The target is HPr from Mycoplasmatota, a small phosphocarrier protein of the bacterial sugar phosphotransferase system. The site is a face formed by helices and their flanking loops, and the binder is a nanobody. All structures and binding outcomes here come from computation, not experiment.

Target sequence: MKDLTVTIIDPIGLHARPASFVASEASKYKSEILLTHNKIGRSGNLKSIMNILTLGIKKNDSITIKFNGEDESEALEGVKKSLIDNNIIEG

Starting nanobody: QLQLVESGGGLVQAGGSMRLSCAASGSISSVVMGWHRQAPGKQRELVAAIYGTRIEYDDSVKGRFTISRDNTKNTVYLQMNSLKVEDTAVYYCARVFYSGGELSIYWGQGTQVTVSS

Structure prediction before any mutation:
């Protein structure tokens, strides 16, 4: 298992458009990918746009993404790149 | 005020088909729309969601259910085929949108789907 903890910089948060890009990237991997809203302590499947949106993640929120599976290293790198490329987190 | 009205539920035999509709009072073209279900004694869970051309399904319904939408009628559909008893639940339409700096989820009233063996 690997994890990634980051802070959201998008002014609106992890809203529908960035959520769709991240969910699409996450879906490329076989690993289980769990997104946690650290302040609230609730989690959802990063492969689901609806799960992401129901967490209500806003600018300056801290999130942790946990990757568990055979391709967990590739999944972490791909998801991190997607977050950076879409200006969700700092590069 | 936004309204979501589900219809099309009822009783169906296992192996059968049913189509649910969710009519929205406003445009759905730029928002995430979805279907959730709640079986007796269980928590509400995601079934399917649609956003633009992106579609997602819960693994338990892949290949059997199809979500679609008609933006001119502001309506989302859930075509359910090869129904199983475990699909029995109240099905809820959901709309996710941004309002006043907050993400909001608006739920319909729900429609009962009962699958008998």
């Amino acid at each position: 298992m690997k994890d990634l903890t980051v802070t959201i910089i998008d002014p609106i948060g992890l809203h529908a458009r960035p959520a769709s890009f991240v969910a699409s990237e996450a879906s490329k991997y076989k690993s289980e990918i769990l997104l946690t809203h650290n302040k609230i302590g609730r989690s959802g499947n990063l492969k689901s746009i609806m799960n992401i949106l129901t967490l209500g993640i806003k600018k300056n929120d801290s999130i942790t993404i946990k990757f568990n599976g055979e391709d967990e290293s590739e999944a972490l790198e791909g998801v991190k790149k997607s977050l950076i490329d879409n200006n969700i987190i700092e590069g | 005020q936004l309204q979501l009205v589900e219809s099309g539920g009822g009783l169906v035999q296992a192996g059968g088909s049913m189509r649910l509709s969710c009519a929205a009072s406003g445009s759905i073209s730029s928002v995430v729309m979805g279907w959730h279900r709640q079986a007796p004694g269980k928590q509400r869970e995601l079934v399917a969601a649609i956003y633009g051309t992106r579609i997602e399904y819960d693994d338990s319904v892949k290949g059997r259910f199809t979500i679609s939408r008609d933006n001119t009628k502001n309506t989302v559909y859930l075509q359910m085929n090869s129904l199983k008893v475990e699909d029995t639940a109240v099905y809820y339409c959901a709309r996710v949108f941004y309002s006043g700096g907050e993400l909001s989820i608006y739920w319909g009233q729900g429609t009962q789907v009962t699958v008998s063996s």

At the start, binder V32, H36, L46, A49 and V96 surround target M50, part of a hydrophobic patch with I49 and L53. Binder Y51, R54 and E56 engage the helices, while CDR3 residues Y98 and I105 touch target I12 and T54, respectively.

## Round 1: R54N and E56Q

With the starting design as the baseline, R54N plus E56Q lowers predicted affinity. In CDR2, R54 hydrogen-bonds to target S24, and E56 to target S48 and the backbone of I49 and M50. The variant has no reliable pose, but asparagine may be too short, and neutral glutamine a weaker acceptor.

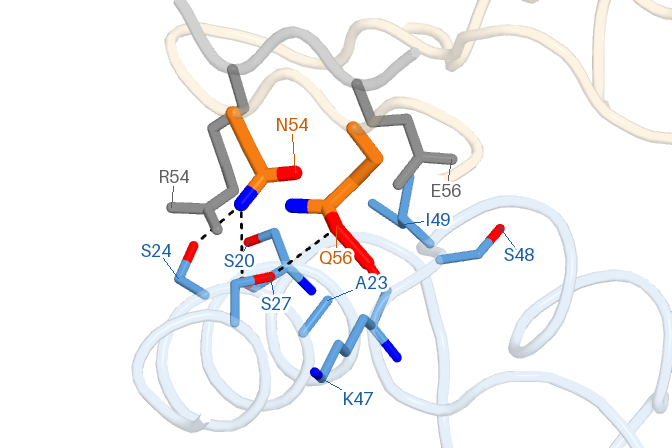
E56Q and R54N, with old side chains gray and new ones orange, near target S20, S24, S48 and I49 in blue. Throughout, dashed lines are the polar contacts of just the one model drawn; the text goes by what most predictions agree on, which may be fewer bonds.

## Round 2: Y51Q and I105T

The Y51Q, I105T variant is predicted to perform worse than the start. Y51 in CDR2 lies against target A16, R17, S20 and I49, and I105 against target T54. Both replacements give up nonpolar surface, a plausible cost, though the new contacts are uncertain.

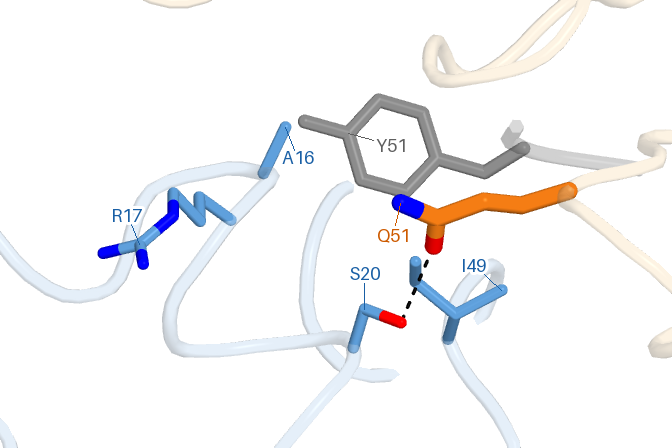
Y51Q beside target A16, R17, S20 and I49.

## Round 3: V32L and Y51L

With V32L and Y51L, predicted binding worsens. V32 in CDR1 sits against target I49, M50 and L53. Leucine keeps both binder positions hydrophobic, yet no convincing pose emerges, so shape may matter as much as greasiness.

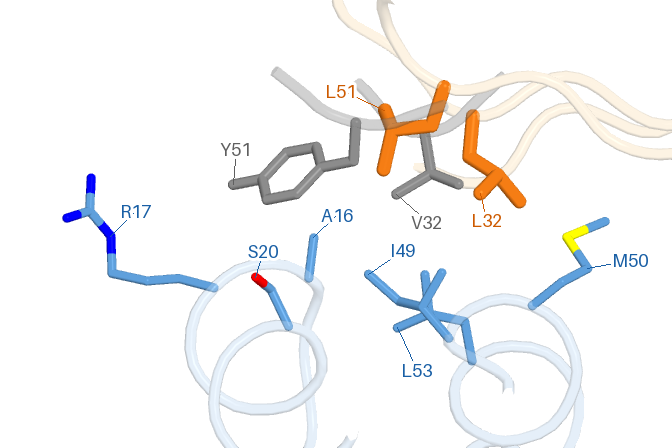
Y51L and V32L near target A16, R17, I49, M50 and L53.

## Round 4: V32W and E56M

The modelled complex bearing V32W and E56M is likely looser than the starting one. Its geometry is unresolved, but tryptophan could crowd the patch where valine fits, and methionine cannot reproduce glutamate's hydrogen bonds around target S48.

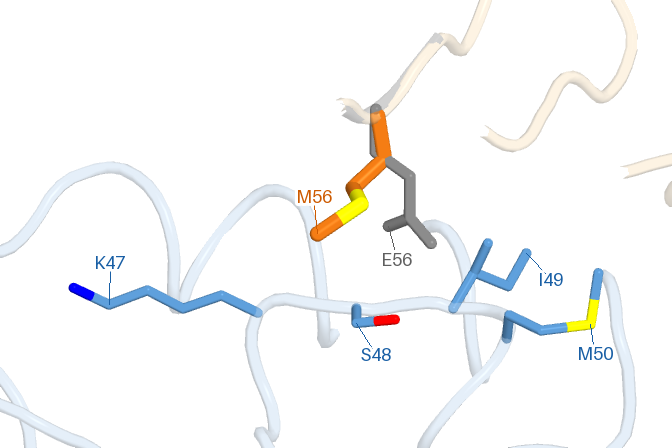
E56M laid onto the earlier pose, by target S48, I49 and M50.

## Round 5: E102W and I105S

Benchmarked against the start, the E102W, I105S variant ranks lower for predicted binding. In CDR3, E102 has no steady partner, while I105 touches target T54. Added bulk or lost packing could be responsible, and there is no trustworthy pose to consult.

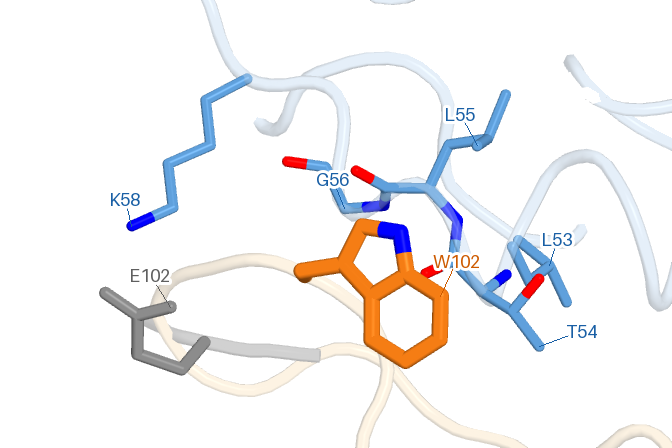
E102W overlaid on the earlier pose, near target T54, G56 and K58.

## Round 6: Y51P and V96I

Relative to the start, Y51P with V96I reduces computed affinity. Proline removes the aromatic ring and may distort CDR2, while isoleucine enlarges a CDR3 side chain already against target M50 and L53. The variant cannot be placed reliably, so both explanations are tentative.

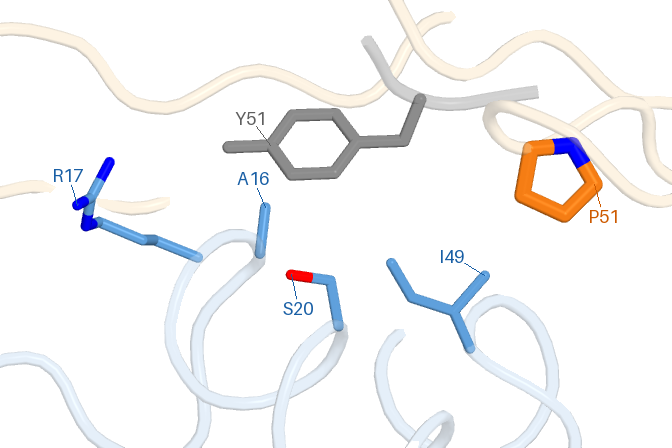
Y51P facing target A16, R17, S20 and I49.

## Round 7: Y51E and E56N

The Y51E, E56N variant is expected to fare worse than the start. Its contacts are unclear, but glutamate brings charge where the ring covered target A16 and I49, and asparagine may fall short of the target backbone that E56 reaches.

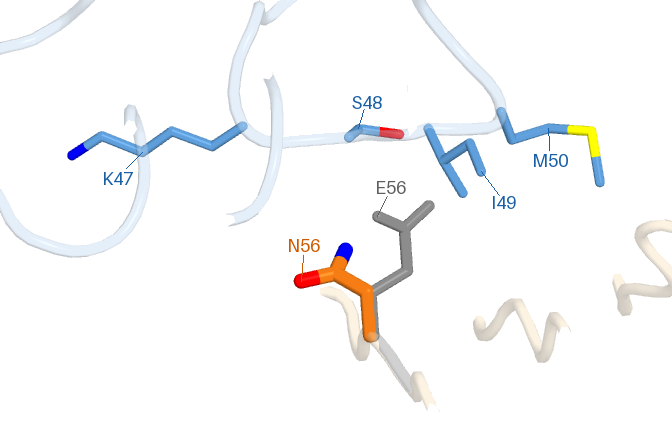
E56N laid onto the earlier pose, beside target S48, I49 and M50.

## Round 8: V32I and A49Y

With V32I and A49Y, predicted binding holds about level. Binder I32 touches target A16 instead of the hydrophobic patch, Y49 in CDR2 keeps alanine's contact with target M50, and binder L103 settles against target L53. Gains and losses may cancel, and the start remains the best design so far.

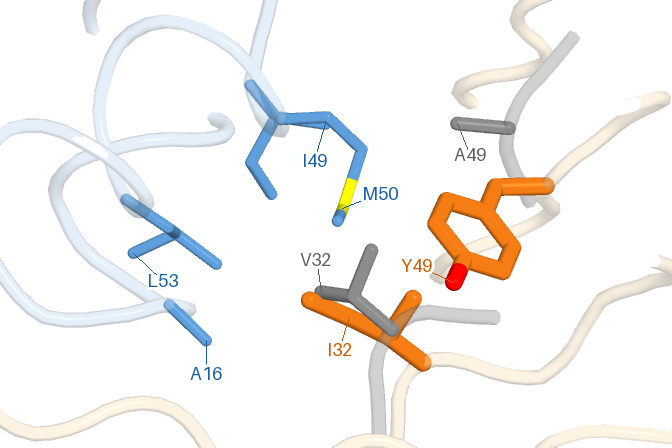
V32I and A49Y with target A16, I49, M50 and L53.

## Round 9: Y51N and L103F

Y51N and L103F give a modelled complex that is probably looser than the start's. L103 in CDR3 only grazes target L14, H15 and L53. Phenylalanine there may fail to offset the loss of Y51's broad packing, although no dependable pose shows this.

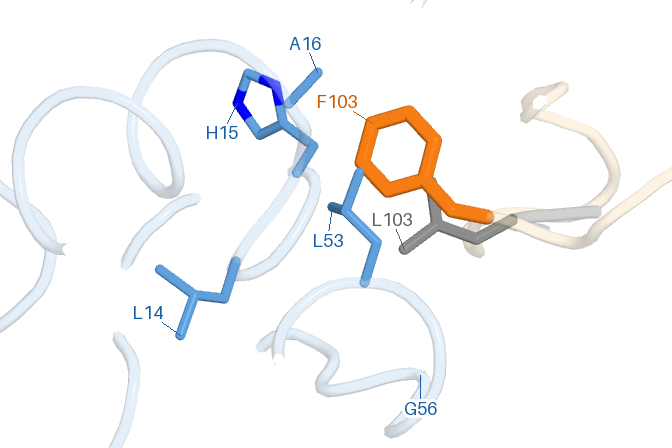
L103F overlaid on the earlier pose, near target L14, H15 and L53.

## Round 10: Y51K and E102D

The Y51K, E102D variant ranks below the start for computed binding. Lysine would put a flexible cation where tyrosine meets target R17, inviting repulsion, while aspartate shortens a residue with no steady contact. Without a settled pose, the cause stays open.

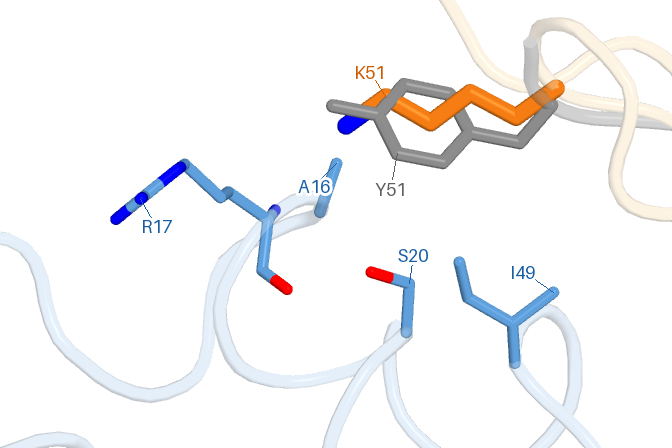
Y51K laid onto the earlier pose, by target A16, R17, S20 and I49.

## Round 11: R54T and V96E

Compared with the start, R54T plus V96E lowers expected affinity. Threonine probably cannot reach target S24 as arginine does, and glutamate would bury a charge against target M50 and L53. The binding geometry is uncertain.

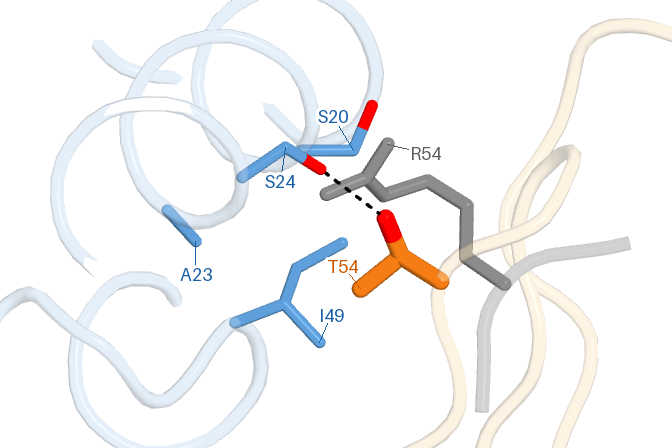
R54T near target S20, A23, S24 and I49.

## Round 12: M33W and R54Q

The M33W, R54Q variant performs worse than the start in the predictions. M33 in CDR1 only brushes target M50, so tryptophan might disturb the nanobody's own packing, while glutamine may lose arginine's bond to target S24. No firm pose confirms either idea.

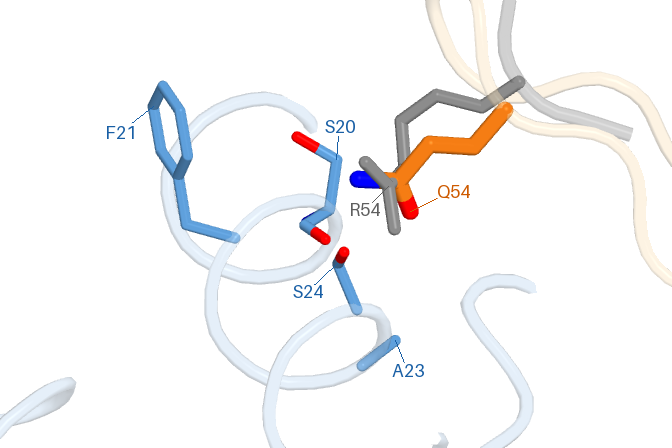
R54Q overlaid on the earlier pose, beside target S20, F21, A23 and S24.

## Round 13: Y51W and R54K

For Y51W with R54K, computed binding weakens. Aromatic character and positive charge are both retained, yet the variant finds no clear pose. The surface around target S20 and S24 may be sensitive to ring size or hydrogen-bond geometry.

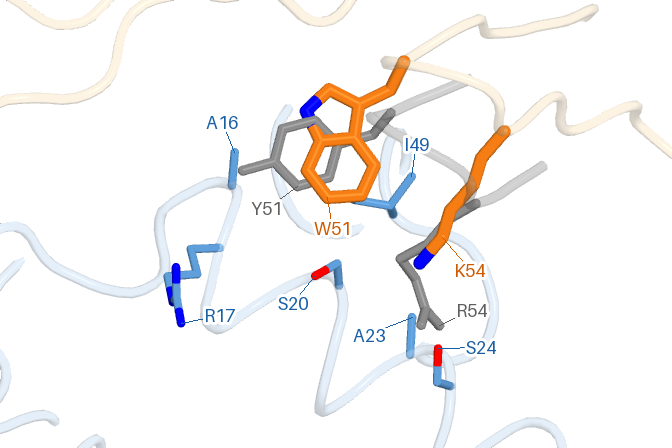
Y51W and R54K with target A16, R17, S20 and S24.

## Round 14: R54Y and L103P

The modelled complex with R54Y and L103P is likely tighter than the starting one. Tyrosine loses arginine's hydrogen bond to target S24, but lies across S20, A23, S24 and I49 and bonds to the K47 backbone. Proline rests on target L53 and G56, where leucine made only glancing contacts. Either could help, and both are carried forward.

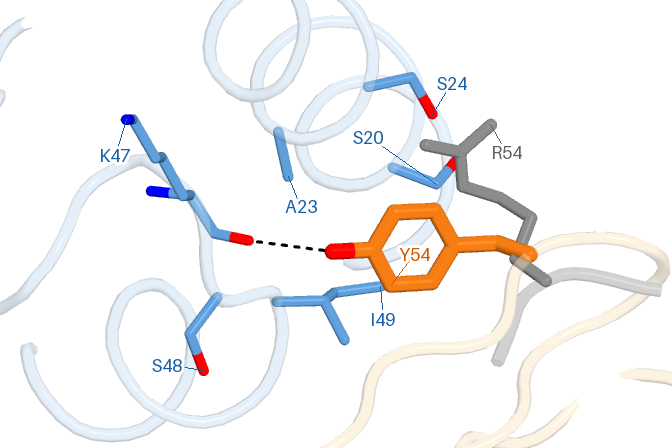
R54Y among target S20, A23, S24, K47 and I49.

## Round 15: Y54R and S99R

Against the new best design so far, the Y54R, S99R variant ranks about equally for predicted binding. Arginine covers less than tyrosine, but touches target A23 and bonds to S24 and the K47 backbone. R99 in CDR3 has no steady partner, like the serine it replaces. Binder V32 and A49 gain contact with target M50, and Y98 bonds to the target A16 backbone. Tyrosine at binder position 54 seems dispensable here, but neither replacement is kept.

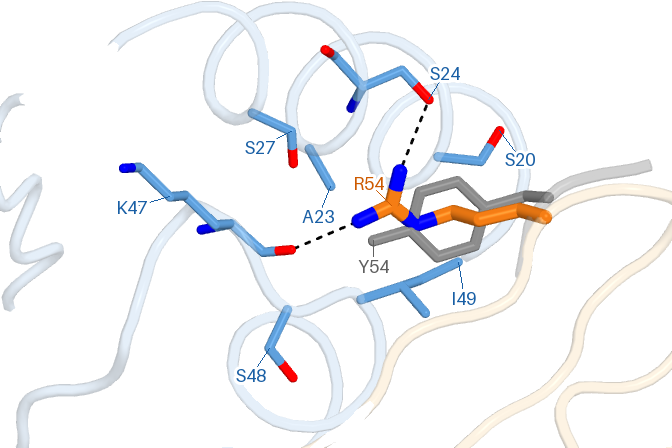
Y54R near target A23, S24 and K47.

## Round 16: E56N and Y98W

With the round 14 design as the baseline, E56N plus Y98W sharply lowers predicted affinity. E56 bonds to target S48 and the I49 backbone, which asparagine may not reach. Y98 only skims target H15, A16 and L53, where tryptophan may not fit. The variant has no credible pose, and neither replacement can be singled out.

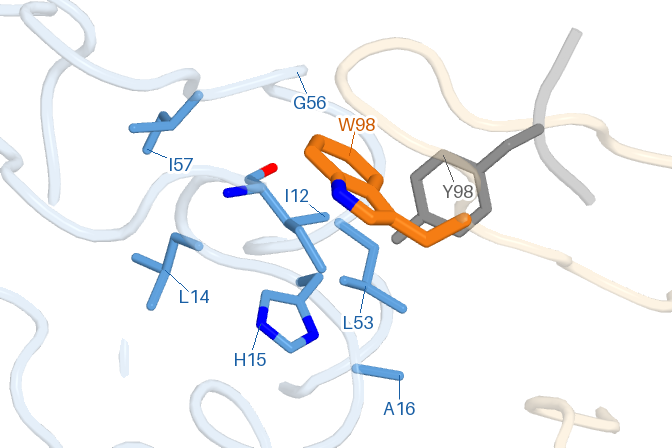
Y98W laid onto the earlier pose, near target H15, A16 and L53.

## Round 17: Y54H and P103L

The Y54H, P103L variant is predicted to outperform the best design so far. Histidine keeps contact with target A23 and I49 and hydrogen-bonds to S24 instead of K47, while leucine meets target L53 and T54. Binder E56 regains its bond to the target M50 backbone, and Y98 engages target H15 and the I57 backbone. The salt bridge from binder E102 to target K58 is lost, as are the contacts of V32 with target L53 and H36 with target M50.

Both replacements are kept. This design differs from the start only by R54H, which suggests that a compact, hydrogen-bonding ring suits that position.

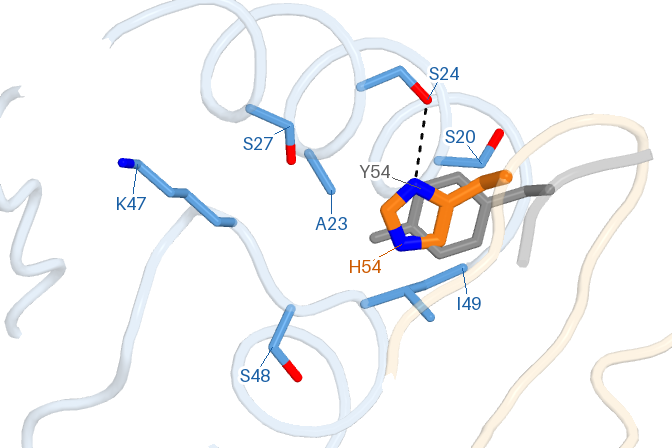
Y54H beside target A23, S24, K47 and I49.

## Round 18: A49L and Y98S

With A49L and Y98S, predicted binding falls below that of the round 17 design. Leucine reaches target I49 and M50, where alanine only brushed M50. Serine keeps contact with target L53 but gives up L14, H15 and the I57 backbone bond. Target M50 also loses its contact with binder L46 and its bond to E56. The missing ring, crowding around M50, or both could explain the drop.

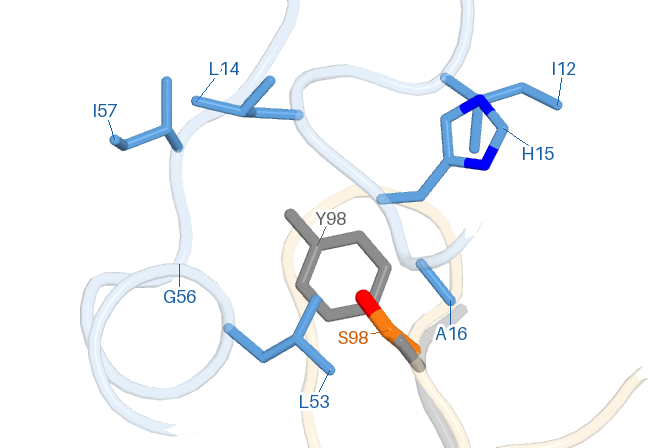
Y98S with target L14, H15, L53 and I57.

## Round 19: G100D and L103W

The modelled complex bearing G100D and L103W is likely tighter than with the best design so far. Tryptophan gives up leucine's contact with target L53 but stays against T54 and bonds to its backbone, presumably through the indole NH. G100 in CDR3 only grazes target K58, and aspartate lightly touches P11, I12 and K58, perhaps with some charge attraction. Binder V32 and V96 pick up target L53 and H36 regains target M50, though E56 loses its bond to the M50 backbone. Both replacements are kept, with their separate effects unknown.

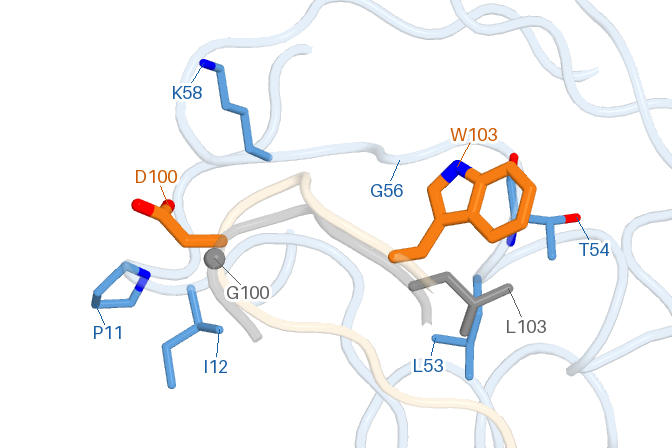
L103W and G100D near target P11, I12, T54 and K58.

## The overall best and what the target favors

The best design carries R54H, G100D and L103W. It ranks far above the start for predicted binding, and its interface is modelled with confidence.

Final nanobody: QLQLVESGGGLVQAGGSMRLSCAASGSISSVVMGWHRQAPGKQRELVAAIYGTHIEYDDSVKGRFTISRDNTKNTVYLQMNSLKVEDTAVYYCARVFYSDGEWSIYWGQGTQVTVSS

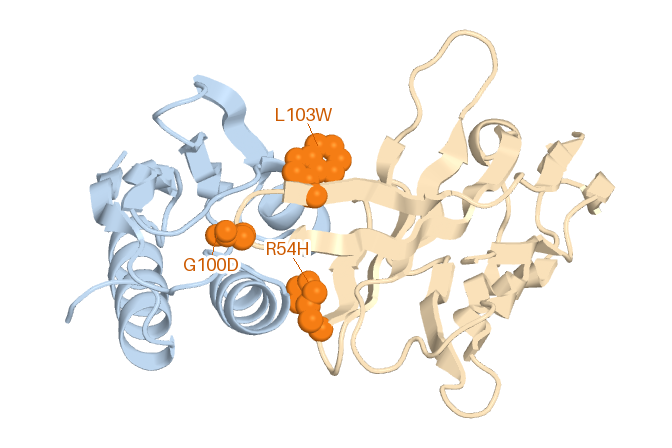
The whole final complex, with the target pale blue, the binder pale orange and side chains that differ from the start as orange spheres.

The predictions favor modest hydrophobic side chains over target I49, M50 and L53, supplied by binder V32 and V96 with support from framework H36 and L46. In CDR2, they favor Y51 against target A16, R17 and S20, a compact polar ring at 54 that bonds to target S24, and glutamate at 56 to reach target S48 and the I49 backbone. In CDR3, they favor aromatics that both pack and bond to backbone: Y98 in the target loops bearing I12 and I57, and W103, tested only alongside D100, at target T54.

They argue against replacing binder Y51 or E56, since every variant that does so ranks lower, although each also carries a second replacement. With the same caveat, they disfavor a charge at binder position 96 and small polar residues at 98 or 105.